Substitutions in a nanobody designed against a bacterial acetyltransferase

The target was a bacterial acetyltransferase: MKKFIQNYLNRISYSQETSPNVDTLKKLQEHHLFHVPFENLDIHNHKKLSLNKENLYTKIVEQRRGGFCYELNGLFFLLLKELGFNAKMISACVYNNTKKEYGPEFDHLAIIVNLPQGEYLVDVGFGDFTLHPLKLTLEEKVNDPFGDFIFEETHQGSFTLYKIEGTTKTPQYSFTKTARQLEEFEGMCHYHQTSPDSHFTQKRLISIPVKNGRITISGDVLIKTENGIVSKSTLENEEAFQDVLMQYFK

The starting nanobody, numbered sequentially along its chain, was: EVQLVESGGGLVQPGGSLRLSCAASGFTVRHFISGWFRQAPGQEREFVALIEWDSDSTDYSDSARGRFTISRDNAKNTVYLQMNSLKPEDTGVYFCAAWEFPRENRRKFKLYWGQGTQVTVSS

Backbone model:
């Protein structure tokens, strides 16, 4: 219990106070995102993803790997619970901007944290998304270092999160506040590991924010963004891929 | 309207075998994943096994792999869990689960649970 907390906090280089308040939550999410990459590499190495809590801890904390949305938010949820946060996991339907439609229930796993100031959406598993918890206040713009966002109640008890760019609102995902358990995601996790219709089976992806940008491998392309300048290069073989992993993703 | 009915639970000695069945009805699409979960007294529900209806793709928990086999009979809309070399730690309520993928809108993917069947492994 206490060892789990200490090792996780060390994994994300967090040495500040751990009281379950909004400042701690904000810093924990930020530290996690800068140290734990989003990745689908096990899928492409033919290793089945395990949503067993001890296996998640071993993979992400002890072996210092990244993971998929279920793995990242599943383990982060456990940390928040151990630190005394009033947290729950929720199911989200991801918006497909190409098809202009939402994916299914359990397509994504996110976290809601209840604090005296209100409810916060917490997400360390959606890839290039928010840096900080988003306060769930309807029809009110929420400023985040990675962008501007807004929540709408689209049906009674059903909410949609949008990203705002100028006058454009782009749906990110929709959700209900129904508390979920990690095992409920096993079926959809299996789908994303095996179906040719899932984009996660198409190519290797690993991504992490850095101080002034982001580093991503997508298939055989290395993408670096620094101060708004994007550079791309082709990884010519598996040795080059492994070298970049060691250099940027450890 | 989707219904999952488990059967085949019971009392068995260590080292014995049981075969659980889960009959499914009321599905409107052919594409779903079926699974088994279990819950021991005082513990959280845990994943045991799953099987995809189209491809026979399977997955197992670490504790089940090598001892349990999930299978299905599509003609009977029934999923089976063959449990061999049973141990006292396998004792618990076993729940059938199904993840349904509606053809007309994948957004309506749904998870269903059965009521559970008791498995007791005791000498």
């Amino acid at each position: 219990m206490k060892k789990f907390i200490q090792n996780y906090l060390n994994r994300i280089s967090y040495s500040q106070e751990t009281s379950p308040n909004v400042d701690t939550l904000k810093k924990l999410q930020e530290h996690h995102l800068f140290h734990v990459p989003f990745e689908n590499l096990d899928i492409h190495n033919h290793k089945k993803l395990s949503l067993n809590k001890e296996n998640l801890y071993t993979k992400i904390v002890e072996q210092r790997r990244g993971g998929f949305c279920y793995e990242l938010n599943g383990l982060f949820f456990l940390l928040l619970k151990e630190l005394g946060f009033n947290a729950k996991m929720i199911s989200a339907c991801v918006y497909n901007n190409t098809k202009k439609e939402y994916g299914p229930e359990f397509d994504h796993l996110a976290i809601i944290v209840n604090l005296p100031q209100g409810e916060y959406l917490v997400d360390v598993g959606f890839g290039d998304f928010t840096l900080h918890p988003l306060k769930l206040t309807l029809e009110e713009k929420v400023n985040d270092p990675f962008g501007d966002f807004i929540f709408e109640e689209t049906h009674q008890g059903s909410f949609t999160l949008y990203k705002i760019e100028g006058t454009t609102k782009t749906p990110q995902y929709s959700f209900t506040k129904t508390a979920r358990q990690l095992e409920e995601f096993e079926g959809m996790c299996h789908y994303h590991q095996t179906s040719p219709d899932s984009h996660f089976t198409q190519k290797r992806l690993i991504s992490i924010p850095v101080k002034n940008g982001r580093i991503t491998i997508s298939g055989d392309v290395l993408i670096k963004t620094e101060n708004g300048i994007v550079s791309k290069s082709t990884l010519e073989n598996e040795e080059a891929f492994q070298d970049v992993l060691m250099q940027y993703f450890k | 309207e989707v219904q999952l009915v488990e059967s085949g639970g019971g009392l068995v000695q260590p080292g014995g075998s049981l075969r659980l069945s889960c009959a499914a009805s009321g599905f409107t699409v052919r594409h779903f994943i079926s699974g088994w979960f279990r819950q021991a007294p005082g513990q959280e529900r845990e994943f045991v096994a799953l099987i995809e209806w189209d491809s026979d793709s399977t997955d197992y928990s670490d504790s089940a792999r090598g001892r349990f086999t999930i299978s299905r009979d599509n003609a009977k809309n029934t999923v089976y869990l063959q449990m061999n070399s049973l141990k006292p730690e396998d004792t618990g309520v076993y729940f059938c689960a199904a993840w349904e993928f509606p053809r007309e809108n994948r957004r309506k993917f749904k998870l269903y649970w059965g009521q559970g069947t008791q498995v007791t492994v005791s000498s």

Every structure and every change in binding described here was predicted by computation, and none was measured.

The first round changed the binder's phenylalanine 109 to proline, and the variant ranked about level with the starting design, which remained the incumbent. Phe109, in CDR3, had rested against the target's Pro104, Glu105, Phe106 and Met188, whereas proline made no lasting contact. Elsewhere, binder Ile33 picked up target Tyr191. For all its contacts, the aromatic ring appeared dispensable.

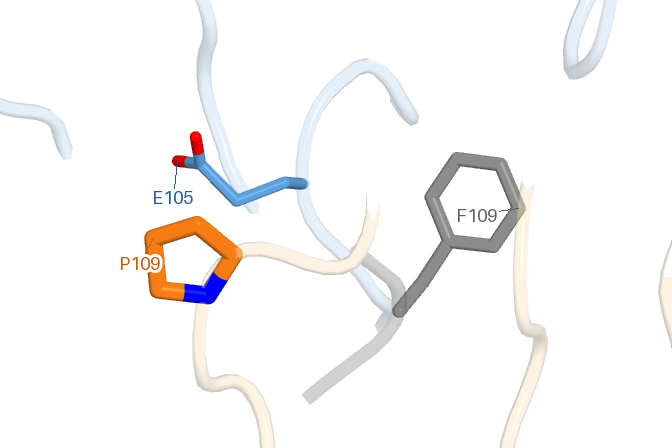
Phenylalanine 109 to proline near target Glu105, with the old side chain gray, the new one orange and target residues blue. Here and below, any dashes link polar atoms that lie close in one sampled model; the discussion ignores those that don't recur across predictions.

Round two combined three CDR3 substitutions, phenylalanine 101 to valine, phenylalanine 109 to proline and lysine 110 to serine. This design ranked higher and became the incumbent. The nanobody shifted on the target, with Val101 keeping the old ring's contact with target Tyr191 but not Met188. Ser110 settled against target Glu105, where lysine had found no regular partner. Since the proline alone had been neutral, the gain presumably required at least one of the other two changes.

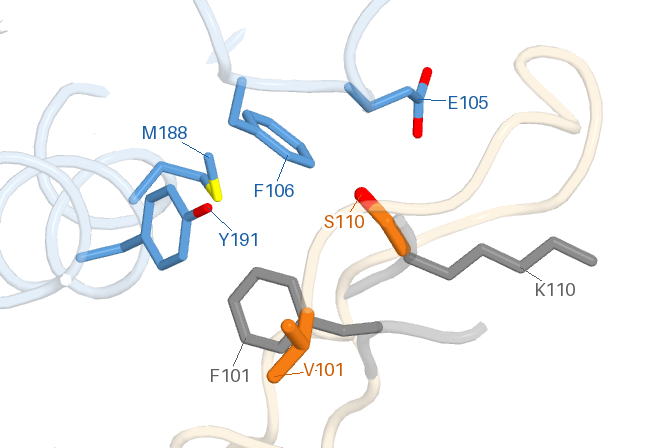
Phenylalanine 101 to valine and lysine 110 to serine, with target Glu105, Phe106, Met188 and Tyr191.

Next came leucine 50 to glutamine in CDR2, with arginine 107 to tyrosine and serine 110 to asparagine in CDR3. The variant ranked far lower and was dropped. In the incumbent, Leu50 had lain against target Glu186 and His190, Arg107 against target His155, and Ser110 against target Glu105. The variant could not be placed reliably, so its contacts were unknown. A polar amide may have been a poor replacement for leucine's nonpolar surface, but that change was not tested alone.

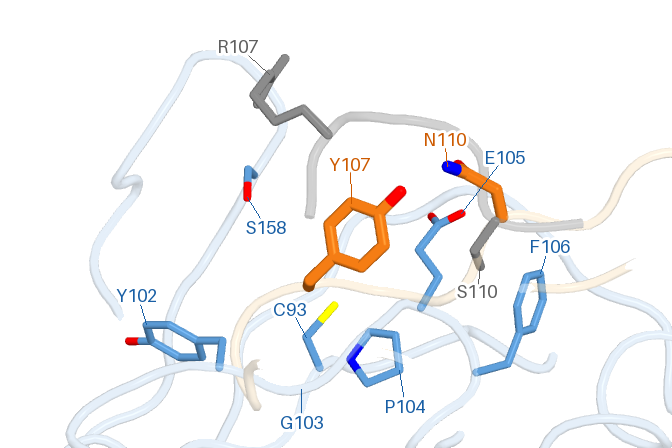
Arginine 107 to tyrosine and serine 110 to asparagine, overlaid on the earlier pose beside target Tyr102 through Phe106.

Changing tryptophan 99 to lysine, on its own, left the design far lower in rank than the incumbent. This CDR3 tryptophan had hydrogen-bonded to the backbone of target Glu184 and covered Glu186 and Gly187 on the same helix. With lysine, no dependable binding mode emerged. Glycine leaves a helix surface open to a broad, flat ring, and a flexible cation apparently could not stand in for one, even among acidic neighbors.

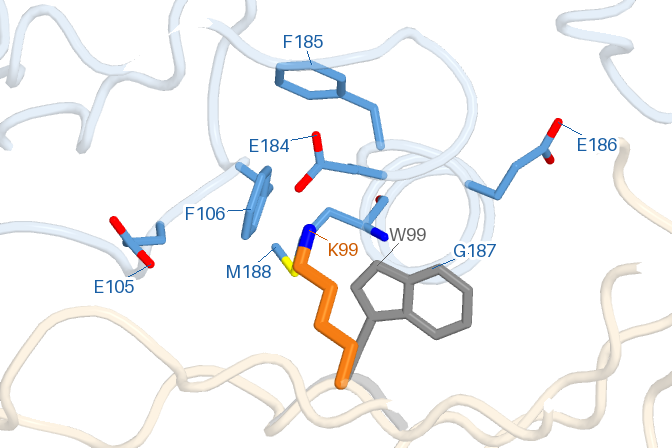
Tryptophan 99 to lysine, overlaid on the earlier pose beside target Glu184, Glu186 and Gly187.

In round five, tryptophan 99 to asparagine, proline 109 to tyrosine and leucine 111 to tryptophan together ranked far lower. The incumbent's Leu111 had sat against target Phe106 and Glu184, close to the Trp99 site, while its Pro109 had no persistent contact. Again the variant's placement was uncertain. Losing the indole at 99 could have been enough, although the two enlarged CDR3 side chains may also have interfered.

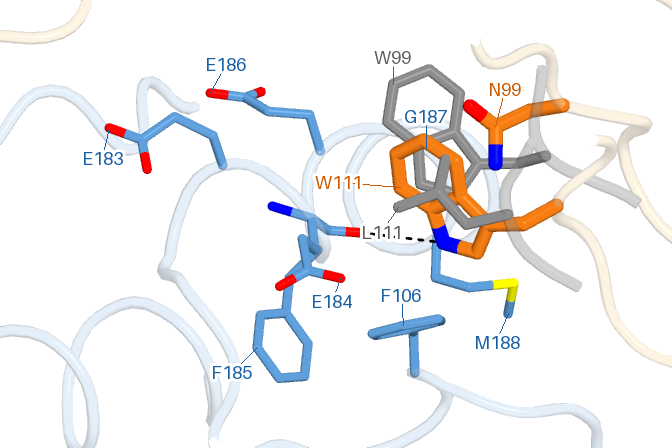
Leucine 111 to tryptophan and tryptophan 99 to asparagine, with target Phe106 and Glu183 through Met188.

Serine 57 to lysine, in CDR2, left the ranking essentially unchanged and was not kept. Serine had formed a hydrogen bond with target His190, whereas lysine only grazed target Thr194. The bond from framework Asp62 to target Asn55 also disappeared. Neither hydrogen bond seemed essential, perhaps because water can satisfy such groups about equally well.

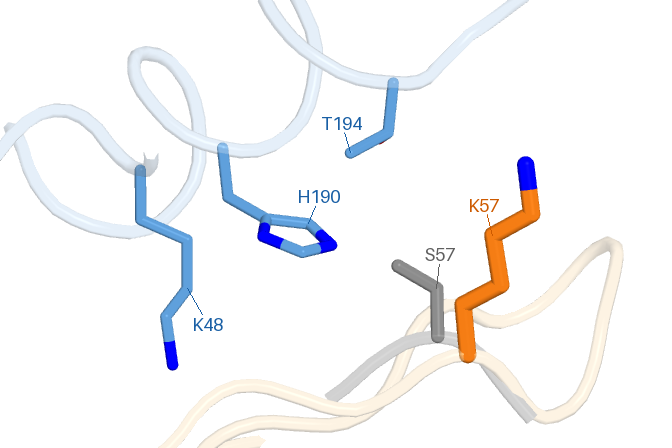
Serine 57 to lysine, with target Lys48, His190 and Thr194.

Round seven introduced arginine 30 to serine in CDR1, with proline 102 to arginine and arginine 103 to proline in CDR3. The result ranked far higher, and all three were carried forward. Binder Pro102 had leaned on target Pro104 and Tyr191; the new arginine instead formed a salt bridge with target Asp197. Binder Pro103 now rested on target Pro104, in a loop that Arg103 had only brushed, and Ser110 gained a backbone hydrogen bond to target Glu105. Position 30 had no stable contact before or after. The new charge pair and relocated proline offered the likeliest explanation, though their contributions could not be separated.

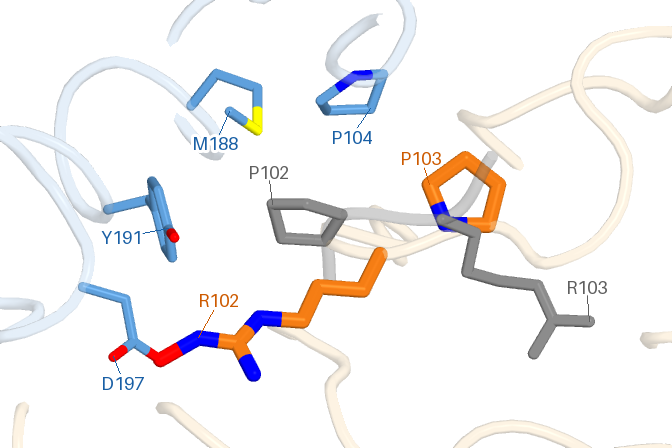
Proline 102 to arginine and arginine 103 to proline, with target Pro104, Met188, Tyr191 and Asp197.

With phenylalanine 32 to tyrosine in CDR1, plus glutamate 100 to glycine and glutamate 104 to valine in CDR3, the design ranked far lower than the new incumbent. Direct contacts explained little: binder positions 32 and 104 engaged the target in neither design, and position 100 went from skimming target Pro104 to skimming Met188 as well. However, the nanobody moved, losing the backbone hydrogen bonds from Thr58 to target Lys48 and from Ser110 to target Glu105, along with Arg106's packing against target Tyr102. The substitutions may have altered loop shape or flexibility.

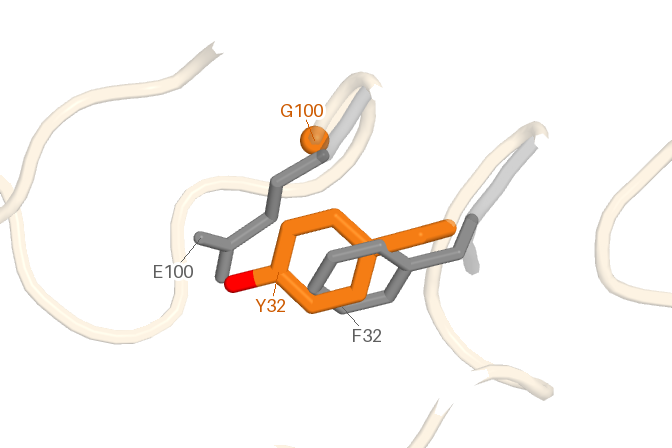
Glutamate 100 to glycine and phenylalanine 32 to tyrosine, with no target residue near enough to draw.

The ninth round made arginine 106 to tyrosine, arginine 107 to tyrosine and leucine 111 to isoleucine, all in CDR3, and ranked lower. Arg106 had packed against target Tyr102 and hydrogen-bonded to target Ser174. Tyr106 contacted both, added target Cys93 and hydrogen-bonded to target His155, which Tyr107 also met more fully than arginine had. Ile111 kept target Phe106 but lost Glu184. The added aromatic contacts thus brought no net benefit, possibly because the differently branched isoleucine fitted less well.

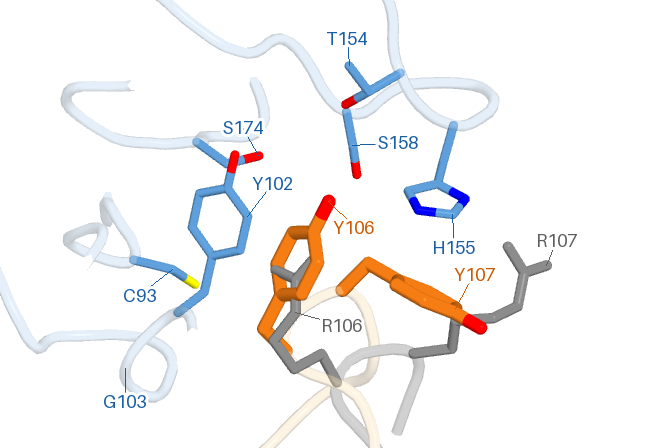
Arginine 106 to tyrosine and arginine 107 to tyrosine, with target Cys93, Tyr102, His155 and Ser174.

Tryptophan 99 to phenylalanine, arginine 106 to lysine and arginine 107 to asparagine followed, ranking far lower. Phe99 retained only target Gly187, and without the indole NH it could not donate a hydrogen bond to the target's Glu184 backbone. Lys106 and Asn107 kept none of the arginines' contacts, and binder Ile33 came away from Gly187. Blame could not be assigned, but the result was consistent with a need for tryptophan specifically.

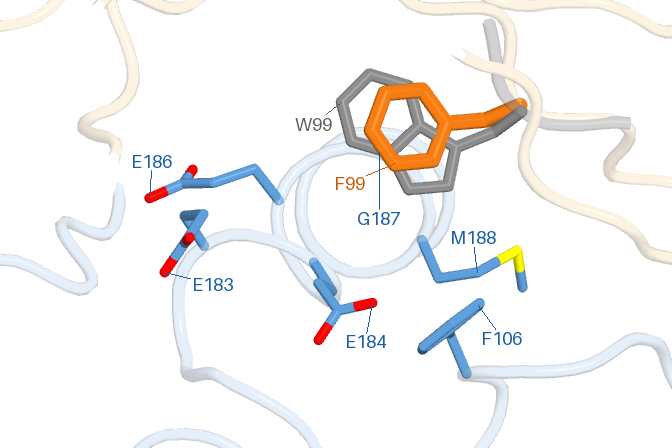
Tryptophan 99 to phenylalanine, with target Glu184, Glu186 and Gly187.

The single substitution of leucine 111 to alanine ranked far lower. Alanine still touched target Phe106 but no longer reached Glu184. Binder Trp99 lost target Glu186, Thr58 lost its bond to target Lys48, and Ser110 rearranged against target Pro104 and Glu105. Leucine's bulk probably both filled the space between Phe106 and Glu184 and helped seat the surrounding interface.

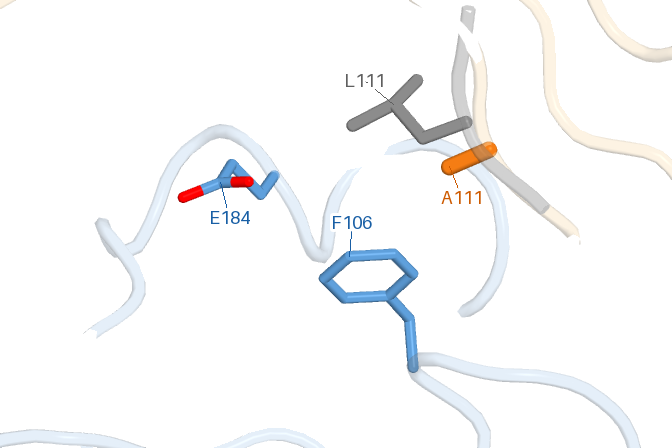
Leucine 111 to alanine, with target Phe106 and Glu184.

Round twelve brought isoleucine 33 to asparagine, leucine 50 to valine and arginine 102 to lysine, one in each CDR, and the design ranked far lower. Ile33 had covered target Gly187 and Tyr191, Leu50 had met target Glu186 and His190, and Arg102 had paired with target Asp197. No trustworthy complex was predicted for the variant. Since lysine preserved the charge, the loss of nonpolar surface against the helix was a plausible, though unproven, cause.

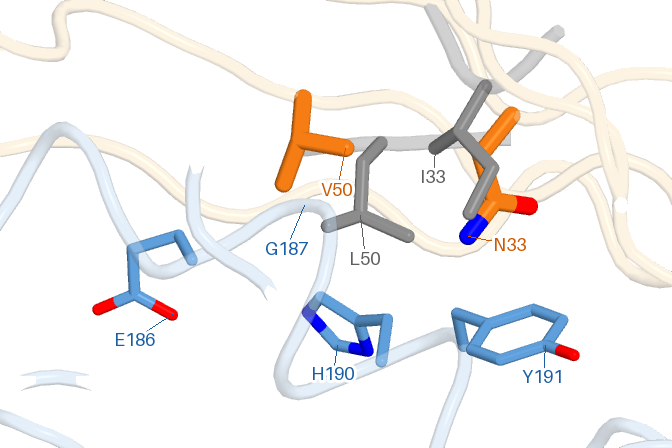
Isoleucine 33 to asparagine and leucine 50 to valine, with target Glu186, Gly187, His190 and Tyr191.

A variant carrying serine 57 to glutamate, arginine 107 to leucine and serine 110 to lysine ranked far lower. Glu57 traded the hydrogen bond to target His190 for glancing contacts with it and Lys48, while Leu107 packed more fully against target His155. Lys110 stayed against target Glu105 but lost the backbone hydrogen bond, so opposite charges yielded no salt bridge. Because lysine had been tolerated at 57, losing that serine's bond was unlikely to be the whole explanation.

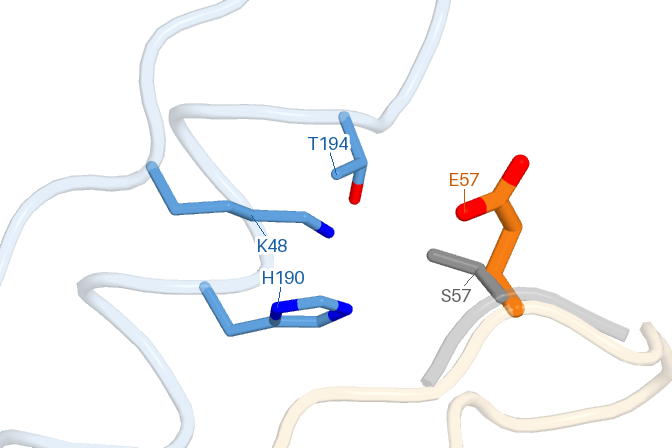
Serine 57 to glutamate, with target Lys48, His190 and Thr194.

Round fourteen joined glutamate 52 to arginine and serine 57 to phenylalanine, both in CDR2, with serine 110 to aspartate. It ranked far lower, and the incumbent stood. Arg52 kept a hydrogen bond to target Thr194 but left His190, while Phe57 lay against both in place of serine's hydrogen bond. Asp110 bonded to the backbone of target Glu105 but brought two negative charges together. The nanobody shifted, and its Phe37 and Trp99 lost target Glu186. Charge repulsion, extra bulk in CDR2 or both may have been responsible.

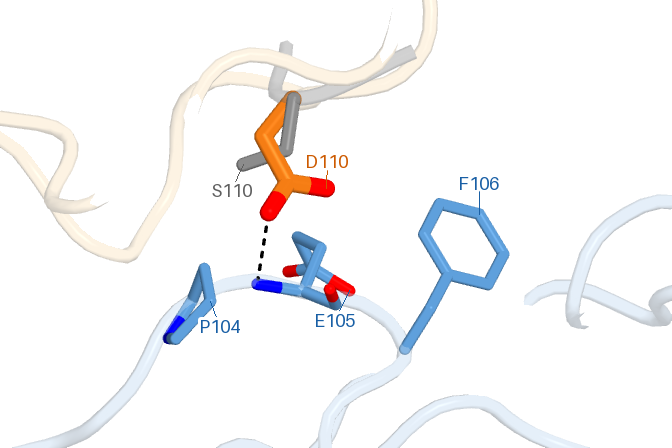
Serine 110 to aspartate, with target Pro104, Glu105 and Phe106.

Aspartate 56 to glycine, in CDR2, ranked higher and was adopted. Neither residue made sustained contact with the target, and binder Glu52 lost its packing against target His190, so the contacts did not explain the gain. Glycine may have eased the turn of the loop.

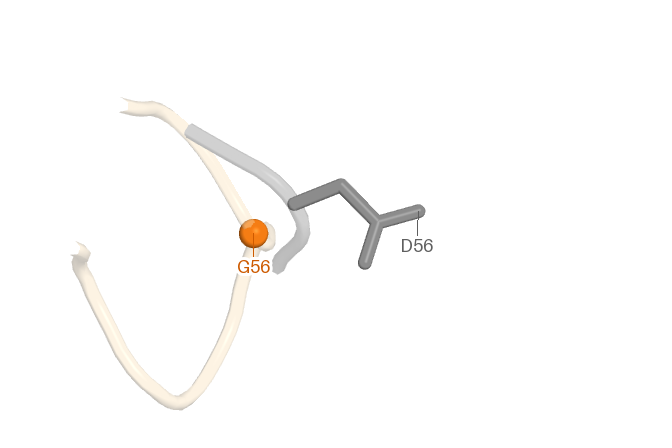
Aspartate 56 to glycine, with no target residue near enough to draw.

The best design overall carried Ser30, Gly56, Val101, Arg102, Pro103, Pro109 and Ser110. It ranked far higher than the start, with a confidently predicted interface, and its sequence was: EVQLVESGGGLVQPGGSLRLSCAASGFTVSHFISGWFRQAPGQEREFVALIEWDSGSTDYSDSARGRFTISRDNAKNTVYLQMNSLKPEDTGVYFCAAWEVRPENRRKPSLYWGQGTQVTVSS

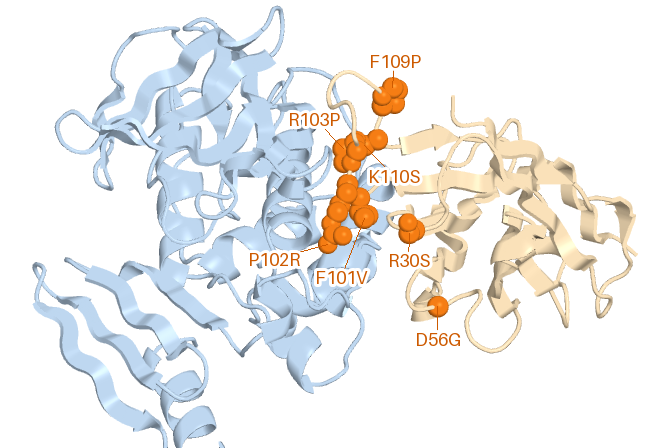
The final complex, with the target pale blue, the binder pale orange and side chains that differ from the start as orange spheres.

The predictions favored a binder that covered the target's helix from Glu183 to Tyr191 with largely nonpolar side chains. The clearest requirements, each tested singly, were the binder's Trp99, supplying a broad ring and a hydrogen-bond donor, and Leu111, long enough to span target Phe106 and Glu184. Binder Ile33, Leu50 and Val101, with framework Phe37 and Phe47, completed that surface. Combined substitutions gave less direct support to arginine at 102 for target Asp197, proline at 103 for target Pro104, arginine at 106 for target Tyr102 and Ser174, and a small, neutral serine at 110 beside target Glu105. Glycine was preferred to aspartate at 56. The predictions argued against replacing Trp99 or shrinking Leu111 and, more tentatively, against polar residues at 33 or 50, a charge at 110 or glycine at 100.